Biochemist: The target is a DUF6292 domain-containing protein from Amycolatopsis, possibly just one domain of it: MPSVLDTHLDQELALTRGLRGYVSEVATAIGSGGEACTFDFDAPVSAYVALDWRLPAHPGRDVALLWDEAHGWSAAIETHSGEDLIVIAYRGGRPVADPRAVVRFVADVRAGLGSPVPPEPARLTRDELTALLAPYRRPDAR

The starting design is a 63-residue minibinder: QSEKEFEELRRKFELFRSAIRKLIKALEEAGEEELAEEARKFKRSAQSRYRKFVREWRRRLRQ

Predicted complex (target, then binder):
Amino acid sequence: MPSVLDTHLDQELALTRGLRGYVSEVATAIGSGGEACTFDFDAPVSAYVALDWRLPAHPGRDVALLWDEAHGWSAAIETHSGEDLIVIAYRGGRPVADPRAVVRFVADVRAGLGSPVPPEPARLTRDELTALLAPYRRPDAR
Amino acid sequence: QSEKEFEELRRKFELFRSAIRKLIKALEEAGEEELAEEARKFKRSAQSRYRKFVREWRRRLRQ
């Protein structure tokens, strides 16, 4: 029987492979790529995607796409230094949305649509999140 | 002392962001789209990794 430690490590690898695959697929779908993505696996689990464009309403500030397990996808403007983020729109709905739905969200944000009011936070367990991300897993080293 | 080093890194990164944006714009205006795309990829990667470093550094200060 596997030890409790071995089971915990397997669950962490499944989550990290799933999230990396998911966010990378979304980043590619919106015209960015895996090189633009970074992750934080401490609670709350989150990701950041750098983008190449700015919004007419915020011409001096870069835009980023954010994800976290409680609130899902959001768009934010960066400060001049790139240290702080101001969320300008949340997608809402399920945190692990189909990548096509995220593409639509980005298009809405570019059209000046969206609300900065955070949605009701999801209360996913780590097992639930891992299961939702399972279709997106990528092999390491591949 | 490490705070001074972080402040210097912040200033250097701000200079980098400004310079790389100007380079990208100049490449686009020159019609050098392939090189412009490589520069944009580099900028996205650097921005994402810098943001992660800042987040991790701030977490250590709160501990």

Where does it sit?

Structural biologist: Two binder helices lie across an acidic surface. Helix 1 meets the target's Asp62, Glu78 and the loop from His80 to Glu83. Helix 2 runs from the target's Glu35 and Asp52, over strands carrying Thr38 and Tyr48, to Asp40. Every structure and every effect on binding here is computed, not measured.

Biochemist: We begin on binder helix 2, with p.Arg44Tyr, p.Gln47Lys and p.Arg58Tyr. Arg44 forms salt bridges with target Glu35 and Asp52, Arg58 with Glu83 and Asp84, and Gln47 makes little contact. What happens?

Structural biologist: The trio is strongly disfavored by the calculation, so the starting design remains the incumbent, our best so far. The variant cannot be placed reliably on the target. Losing the arginines' charge pairs is a plausible cause, but the mutations cannot be judged separately.

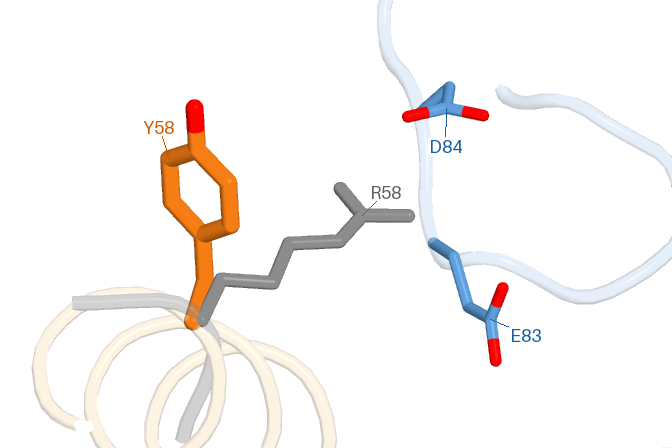
p.Arg58Tyr, laid onto the earlier pose near Glu83 and Asp84, with the old side chain gray, the new one orange and target residues blue. The close-ups each come from a single predicted structure, whose polar contacts are dashed; the text counts only contacts that most of the models share.

Biochemist: And p.Gln47Lys alone? The glutamine only grazes target Tyr48, Ala50, Asp62 and Glu78.

Structural biologist: The modelled interface improves, and this becomes the incumbent. Lys47 packs against Ala50 and forms salt bridges with Asp62 and Glu78, apparently supplying a charge those acids can use. That points to the tyrosine substitutions as the previous round's problem.

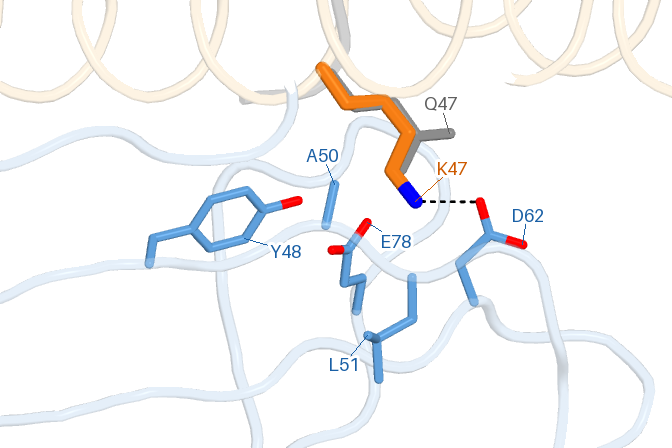
p.Gln47Lys among target Tyr48, Ala50, Leu51, Asp62 and Glu78.

Biochemist: Further along helix 2 comes p.Arg55Lys. The arginine pairs with target Asp40 and hydrogen-bonds to the Phe39 backbone.

Structural biologist: It is predicted to be harmless, but brings no gain, so Arg55 stays. Lysine keeps the salt bridge and hydrogen-bonds to Ser46 instead of Phe39, seemingly an even trade.

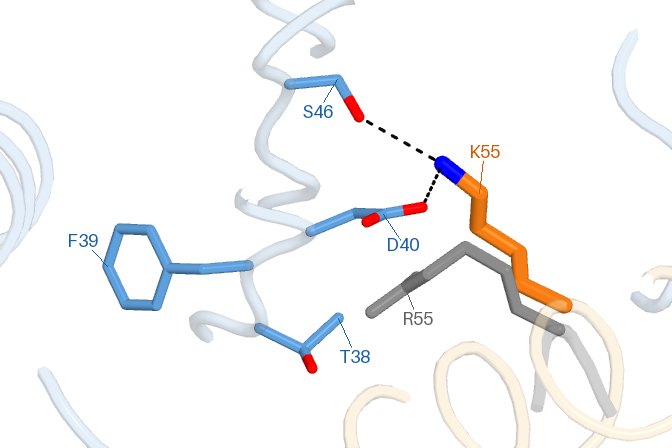
p.Arg55Lys beside target Thr38, Phe39, Asp40 and Ser46.

Biochemist: What about p.Arg40Trp, where helix 2 rests against target Asp52?

Structural biologist: The calculation has no real preference, and the incumbent stands. Tryptophan also packs against Asp52, suggesting that a large side chain can serve here without a charge.

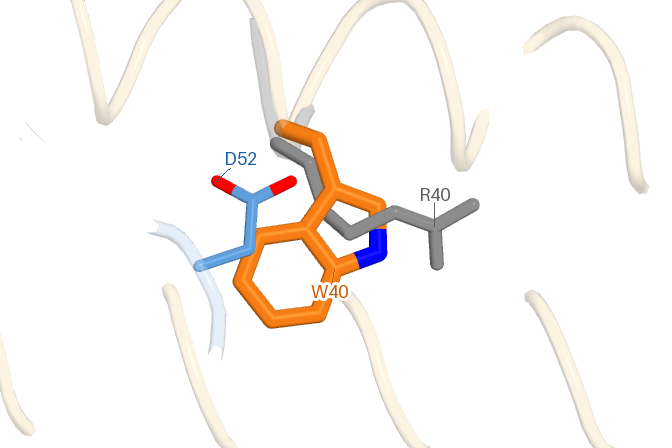
p.Arg40Trp next to target Asp52.

Biochemist: Binder Ser45 touches target Glu35. How does p.Ser45Arg fare?

Structural biologist: It is about as likely to bind, by the model, and is not adopted. Arginine lies against Glu35 without forming a salt bridge. Placing opposite charges close together does not guarantee that they pair.

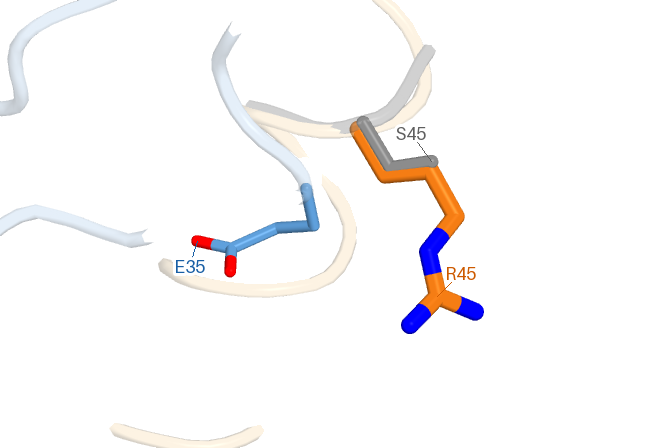
p.Ser45Arg next to target Glu35.

Biochemist: On helix 1, Phe13 just brushes target Ser81. What does p.Phe13His do?

Structural biologist: This variant is expected to be a stronger binder and takes over as incumbent. The contacts don't explain why. Histidine hardly touches Ser81 either, while binder Arg17 loses backbone hydrogen bonds to target Thr79 and His80, and binder Lys47 loses its bridge to Glu78.

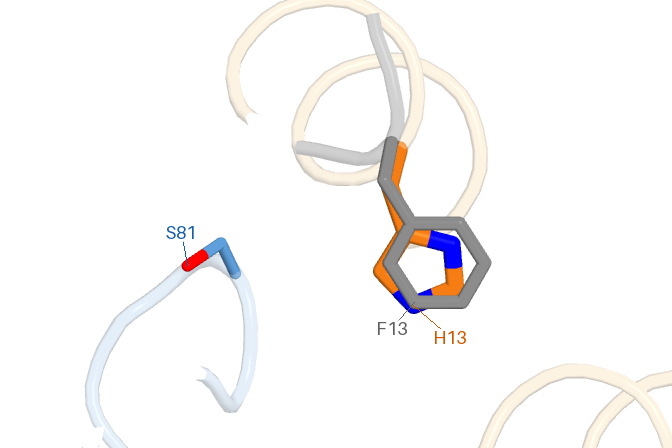
p.Phe13His near target Ser81.

Biochemist: Back to the serine against target Glu35, with p.Ser45Lys?

Structural biologist: The modelled interface is essentially unchanged, so Ser45 stays. Like arginine, lysine touches Glu35 without pairing with it. Extra positive charge seems to add nothing here.

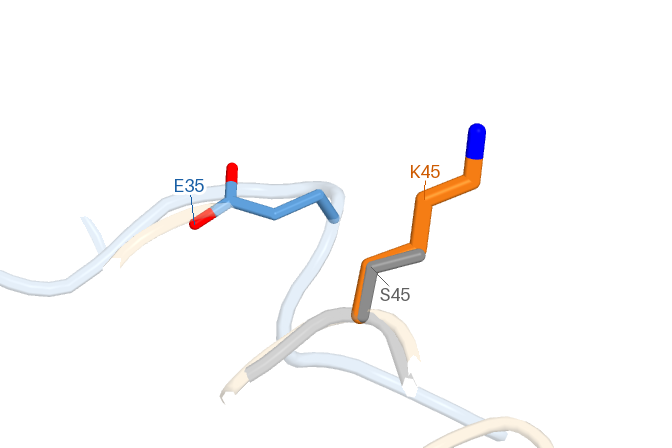
p.Ser45Lys next to target Glu35.

Biochemist: Next is p.Glu14Ala on helix 1, where the glutamate lies against target His80 and Ser81.

Structural biologist: Its predicted effect is neutral, and the incumbent stays. Alanine still touches Ser81 but not His80, so the glutamate's charge and length appear dispensable.

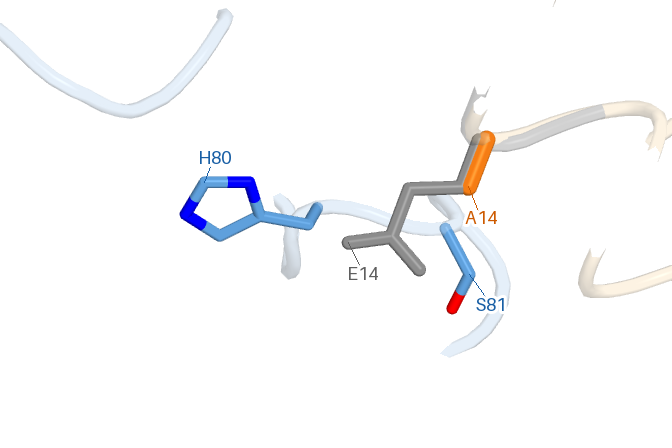
p.Glu14Ala beside target His80 and Ser81.

Biochemist: This round combines p.Lys43Arg, p.Arg44Gln and p.Arg59His on helix 2. Lys43 pairs with target Asp62, Arg44 with Glu35 and Asp52, and Arg59 with Asp40 and Asp42.

Structural biologist: The modelled interface deteriorates sharply, and none is kept. Gln44 retains some packing but no salt bridges, and His59 scarcely reaches Asp42. Arg43 holds on to Asp62 but sits near the target's positive Arg54. Lost attraction and added repulsion could both contribute.

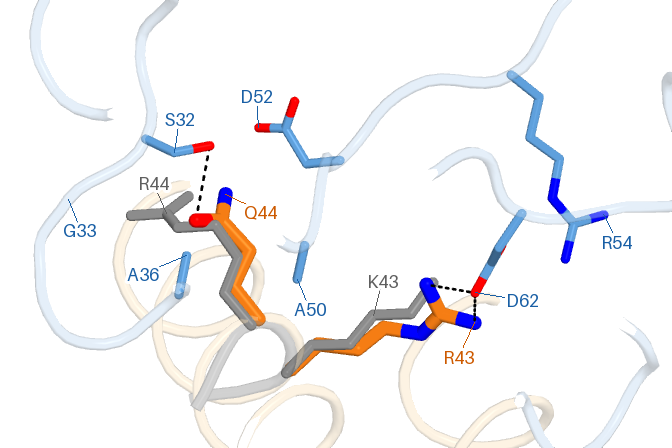
p.Arg44Gln and p.Lys43Arg with target Ser32, Ala36, Ala50, Asp52, Arg54 and Asp62.

Biochemist: p.Lys41Glu reverses a charge on helix 2, where the lysine packs against target Glu35. What follows?

Structural biologist: The design is far less likely to bind, by the model, so Lys41 remains. Glu41 makes no lasting contact with the target, probably because one carboxylate repels the other.

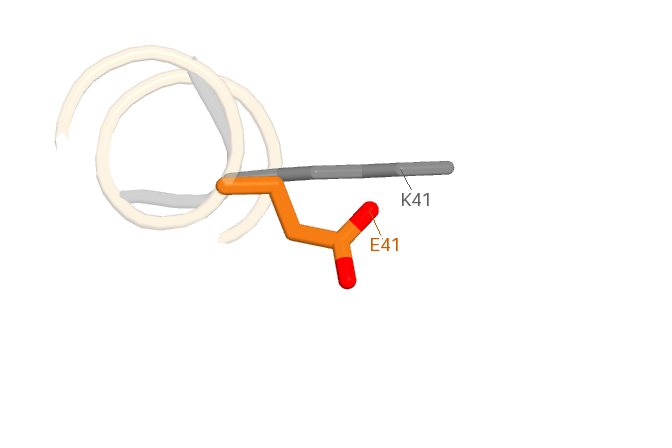
p.Lys41Glu, with the old binder laid onto the new pose and no target residue close enough to draw.

Biochemist: And p.Arg10Asn on helix 1? The arginine packs against target Ser81 and Glu83, forming a salt bridge with the latter.

Structural biologist: That is predicted to be very harmful and is dropped. Asparagine hydrogen-bonds to Glu83 and the Ser81 backbone, but these neutral contacts apparently cannot replace the charge pair. Binder Glu14 also leaves that loop, and binder Arg17 loses its bridge to Glu78.

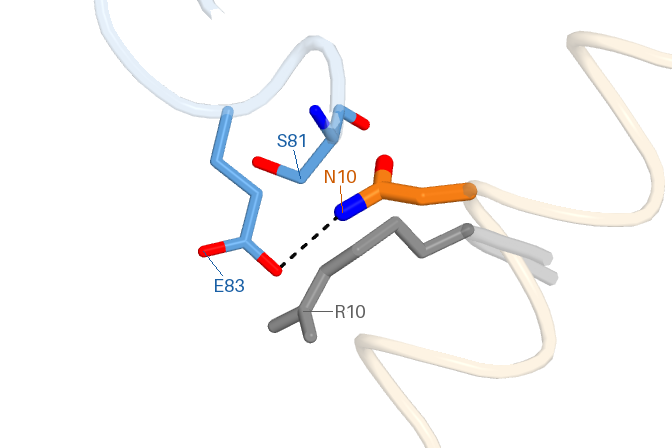
p.Arg10Asn beside target Ser81 and Glu83.

Biochemist: Also on helix 1, Arg21 lies against target Arg54, despite their like charges. What about p.Arg21Lys?

Structural biologist: The calculation disfavors it, and Arg21 stays. Lysine has no persistent target contact, and binder Glu14 and Arg17 lose the same contacts as in the previous round. Arginines can stack their flat guanidinium groups, so this pair may help seat the helix in a way lysine cannot.

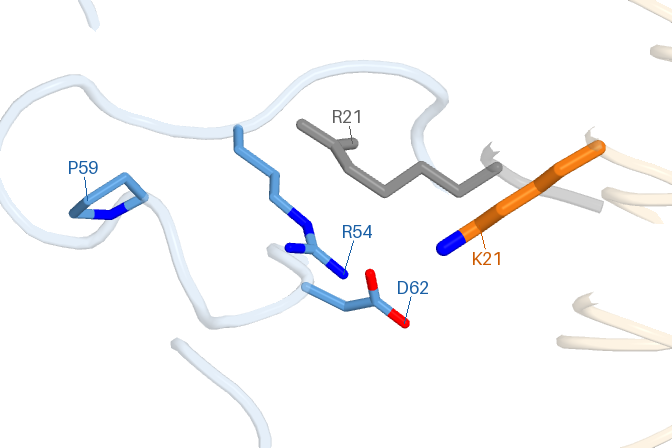
p.Arg21Lys near target Arg54, Pro59 and Asp62.

Biochemist: Now p.Arg44Phe by itself. Besides bridging target Glu35 and Asp52, this arginine packs against Ser32, Ala36 and Ala50.

Structural biologist: We get what is expected to be a much weaker binder, so the incumbent stands. Phenylalanine keeps the packing and even adds Leu51, but forms neither salt bridge. Filling the space between these acids seems insufficient without a positive charge.

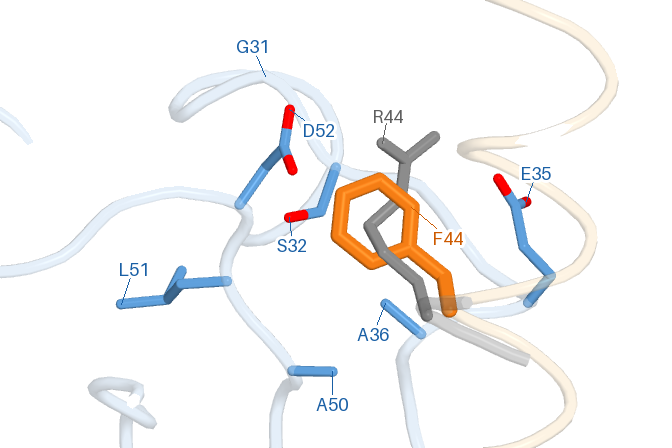
p.Arg44Phe among target Ser32, Glu35, Ala36, Ala50, Leu51 and Asp52.

Biochemist: On helix 2, Arg51 lies over target Thr38, Tyr48 and Leu85 and hydrogen-bonds to the backbone of Gly82 and Glu83. How does p.Arg51Ile do?

Structural biologist: It is heavily disfavored by the calculation and discarded. Isoleucine touches only Tyr48, the binder shifts, and its Arg55 lets go of target Phe39 and Asp40. Arginine probably anchors the helix by combining a long, greasy stem with a hydrogen-bonding tip, a pairing isoleucine lacks.

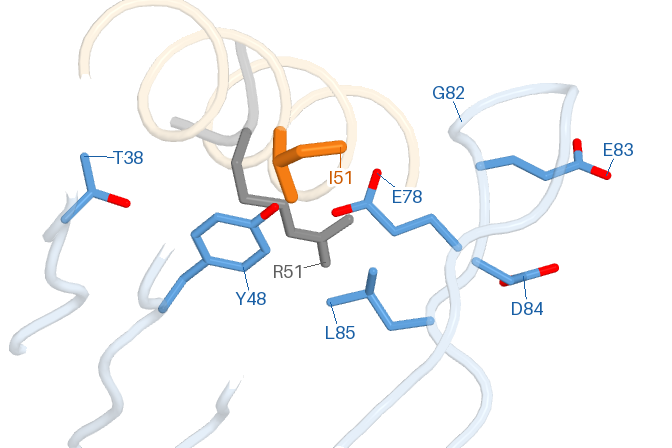
p.Arg51Ile near target Thr38, Tyr48, Gly82, Glu83 and Leu85.

Biochemist: Take p.Glu14Gln, p.Val54Asn and p.Arg59Lys together. Glu14 touches target His80 and Ser81, while on helix 2 Val54 touches Glu83 and Arg59 pairs with Asp40 and Asp42.

Structural biologist: This combination is less likely to bind, by the model, and is set aside. Gln14 loosens from the loop, but Asn54 still meets Glu83 and Lys59 keeps its bridges. Since alanine is tolerated at position 14, the contacts offer no clear culprit.

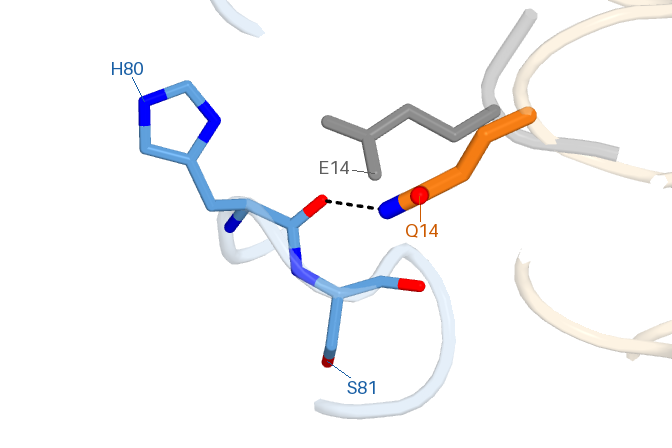
p.Glu14Gln beside target His80 and Ser81.

Biochemist: Then p.Ser48Ala, p.Arg55Asn and p.Trp57Tyr, all on helix 2. Ser48 hydrogen-bonds to the target's Glu35 backbone and touches Ala36, Cys37, Thr38 and Tyr48. Arg55 contacts Phe39 and Asp40, and Trp57 has no regular partner.

Structural biologist: The set is predicted to be helpful, and all three enter the incumbent. Ala48 packs against Ala36, Cys37 and Tyr48, Asn55 only skims Asp40, and Tyr57 stays clear of the target. Alanine favors helices and may suit this fairly nonpolar patch, but no mutation can be credited alone. The Arg55 salt bridge is evidently expendable in this combination.

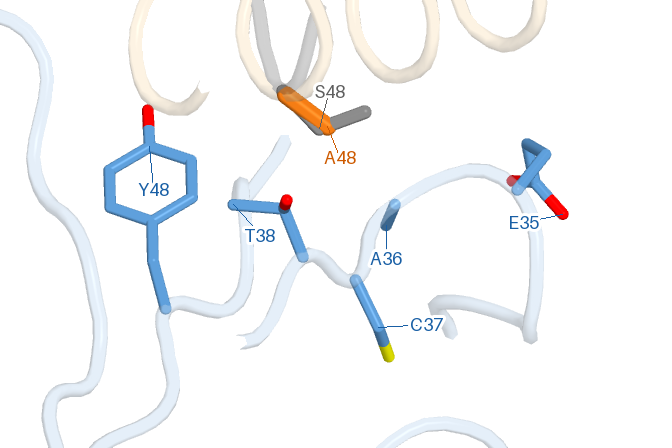
p.Ser48Ala among target Glu35, Ala36, Cys37, Thr38 and Tyr48.

Biochemist: What does p.Arg44Phe do in this background? The arginine still bridges target Glu35 and Asp52.

Structural biologist: Again the modelled interface deteriorates, though less severely, and Arg44 is retained. The ring packs as before without the salt bridges, and binder Lys43 loses its pairing with target Asp62. Both backgrounds suggest that charge matters here.

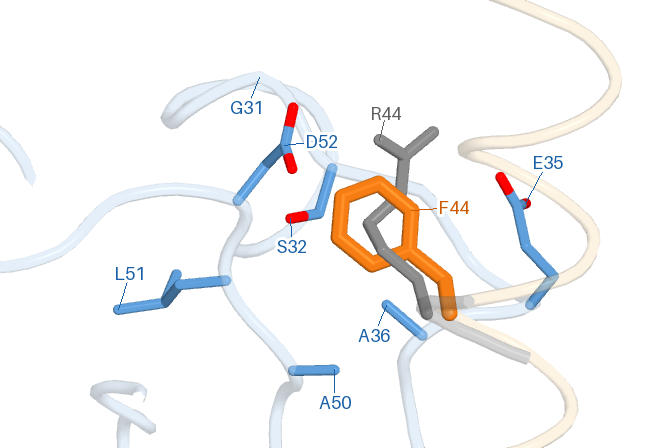
p.Arg44Phe in the updated binder, among target Ser32, Glu35, Ala36, Ala50, Leu51 and Asp52.

Biochemist: And p.Lys41Phe, replacing the lysine that leans on target Glu35?

Structural biologist: By the model it is no more or less likely to bind, so the incumbent stays. Phenylalanine preserves the packing. Read alongside p.Lys41Glu, this suggests that the position can do without a positive charge but tolerates a negative one poorly.

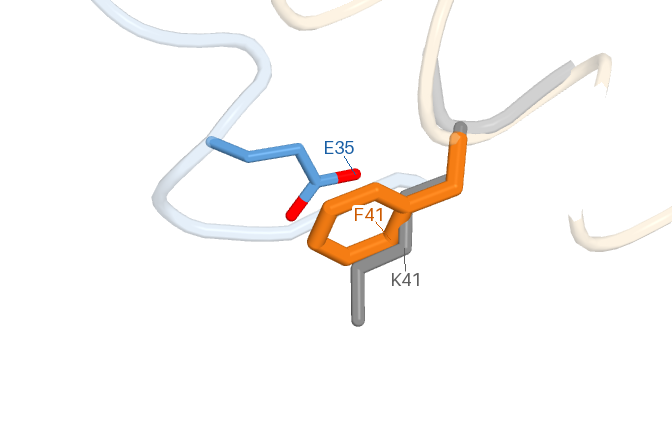
p.Lys41Phe next to target Glu35.

Biochemist: What of p.Arg40Ile, at the arginine that packs against target Asp52?

Structural biologist: The result is expected to be a weaker binder and is not taken forward. Isoleucine barely reaches Asp52, and binder Arg44 loses contact with target Ala50. As uncharged tryptophan is tolerated, the likelier problem is isoleucine's short, branched shape.

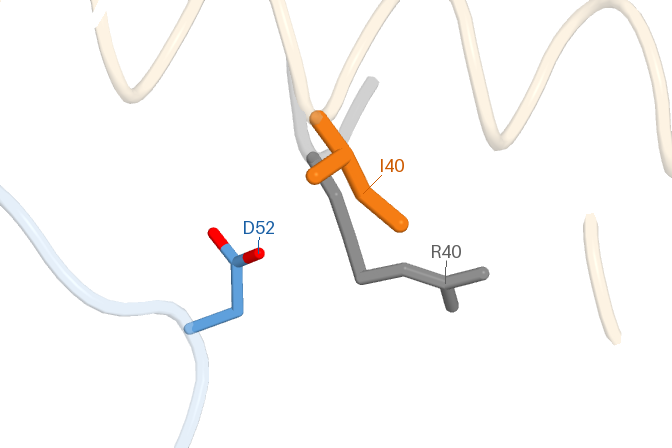
p.Arg40Ile near target Asp52.

Biochemist: Which design comes out best overall?

Structural biologist: The one carrying p.Phe13His, p.Gln47Lys, p.Ser48Ala, p.Arg55Asn and p.Trp57Tyr. It has a confidently modelled interface and is predicted to be far more likely to bind than the start: QSEKEFEELRRKHELFRSAIRKLIKALEEAGEEELAEEARKFKRSAKARYRKFVNEYRRRLRQ

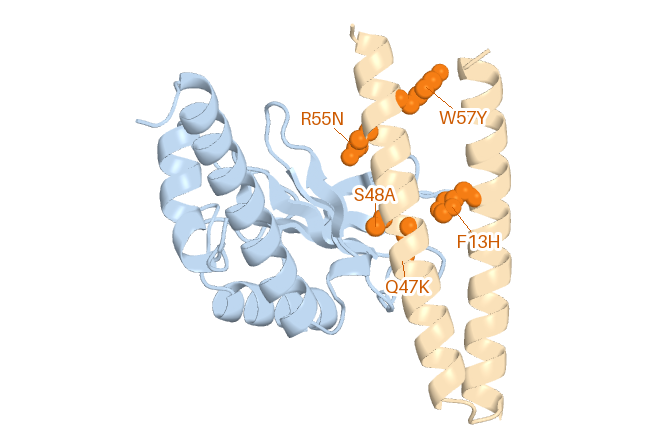
The final complex, with the target pale blue, the binder pale orange and side chains that differ from the start as orange spheres.

Biochemist: So what does this target want from a binder?

Structural biologist: The predictions favor positive side chains that actually pair with its acids: binder Arg10 with target Glu83, Arg44 with Glu35 and Asp52, and Lys47 with Asp62. Binder Arg58 and Arg59 also form salt bridges, although neither is tested alone. Arginine's shape seems to matter at binder position 51, spanning target Tyr48 and the Gly82 loop, and at 21, against target Arg54.

Elsewhere on the binder, they favor a large side chain at 40 and histidine over phenylalanine at 13, for unclear reasons. Ala48, Asn55 and Tyr57 are supported only as a set, while positions 14 and 45 accept some variety. The predictions argue against an acid at 41, isoleucine at 40 or 51, lysine at 21, and trading the salt bridges at 10 and 44 for neutral hydrogen bonds or aromatic packing.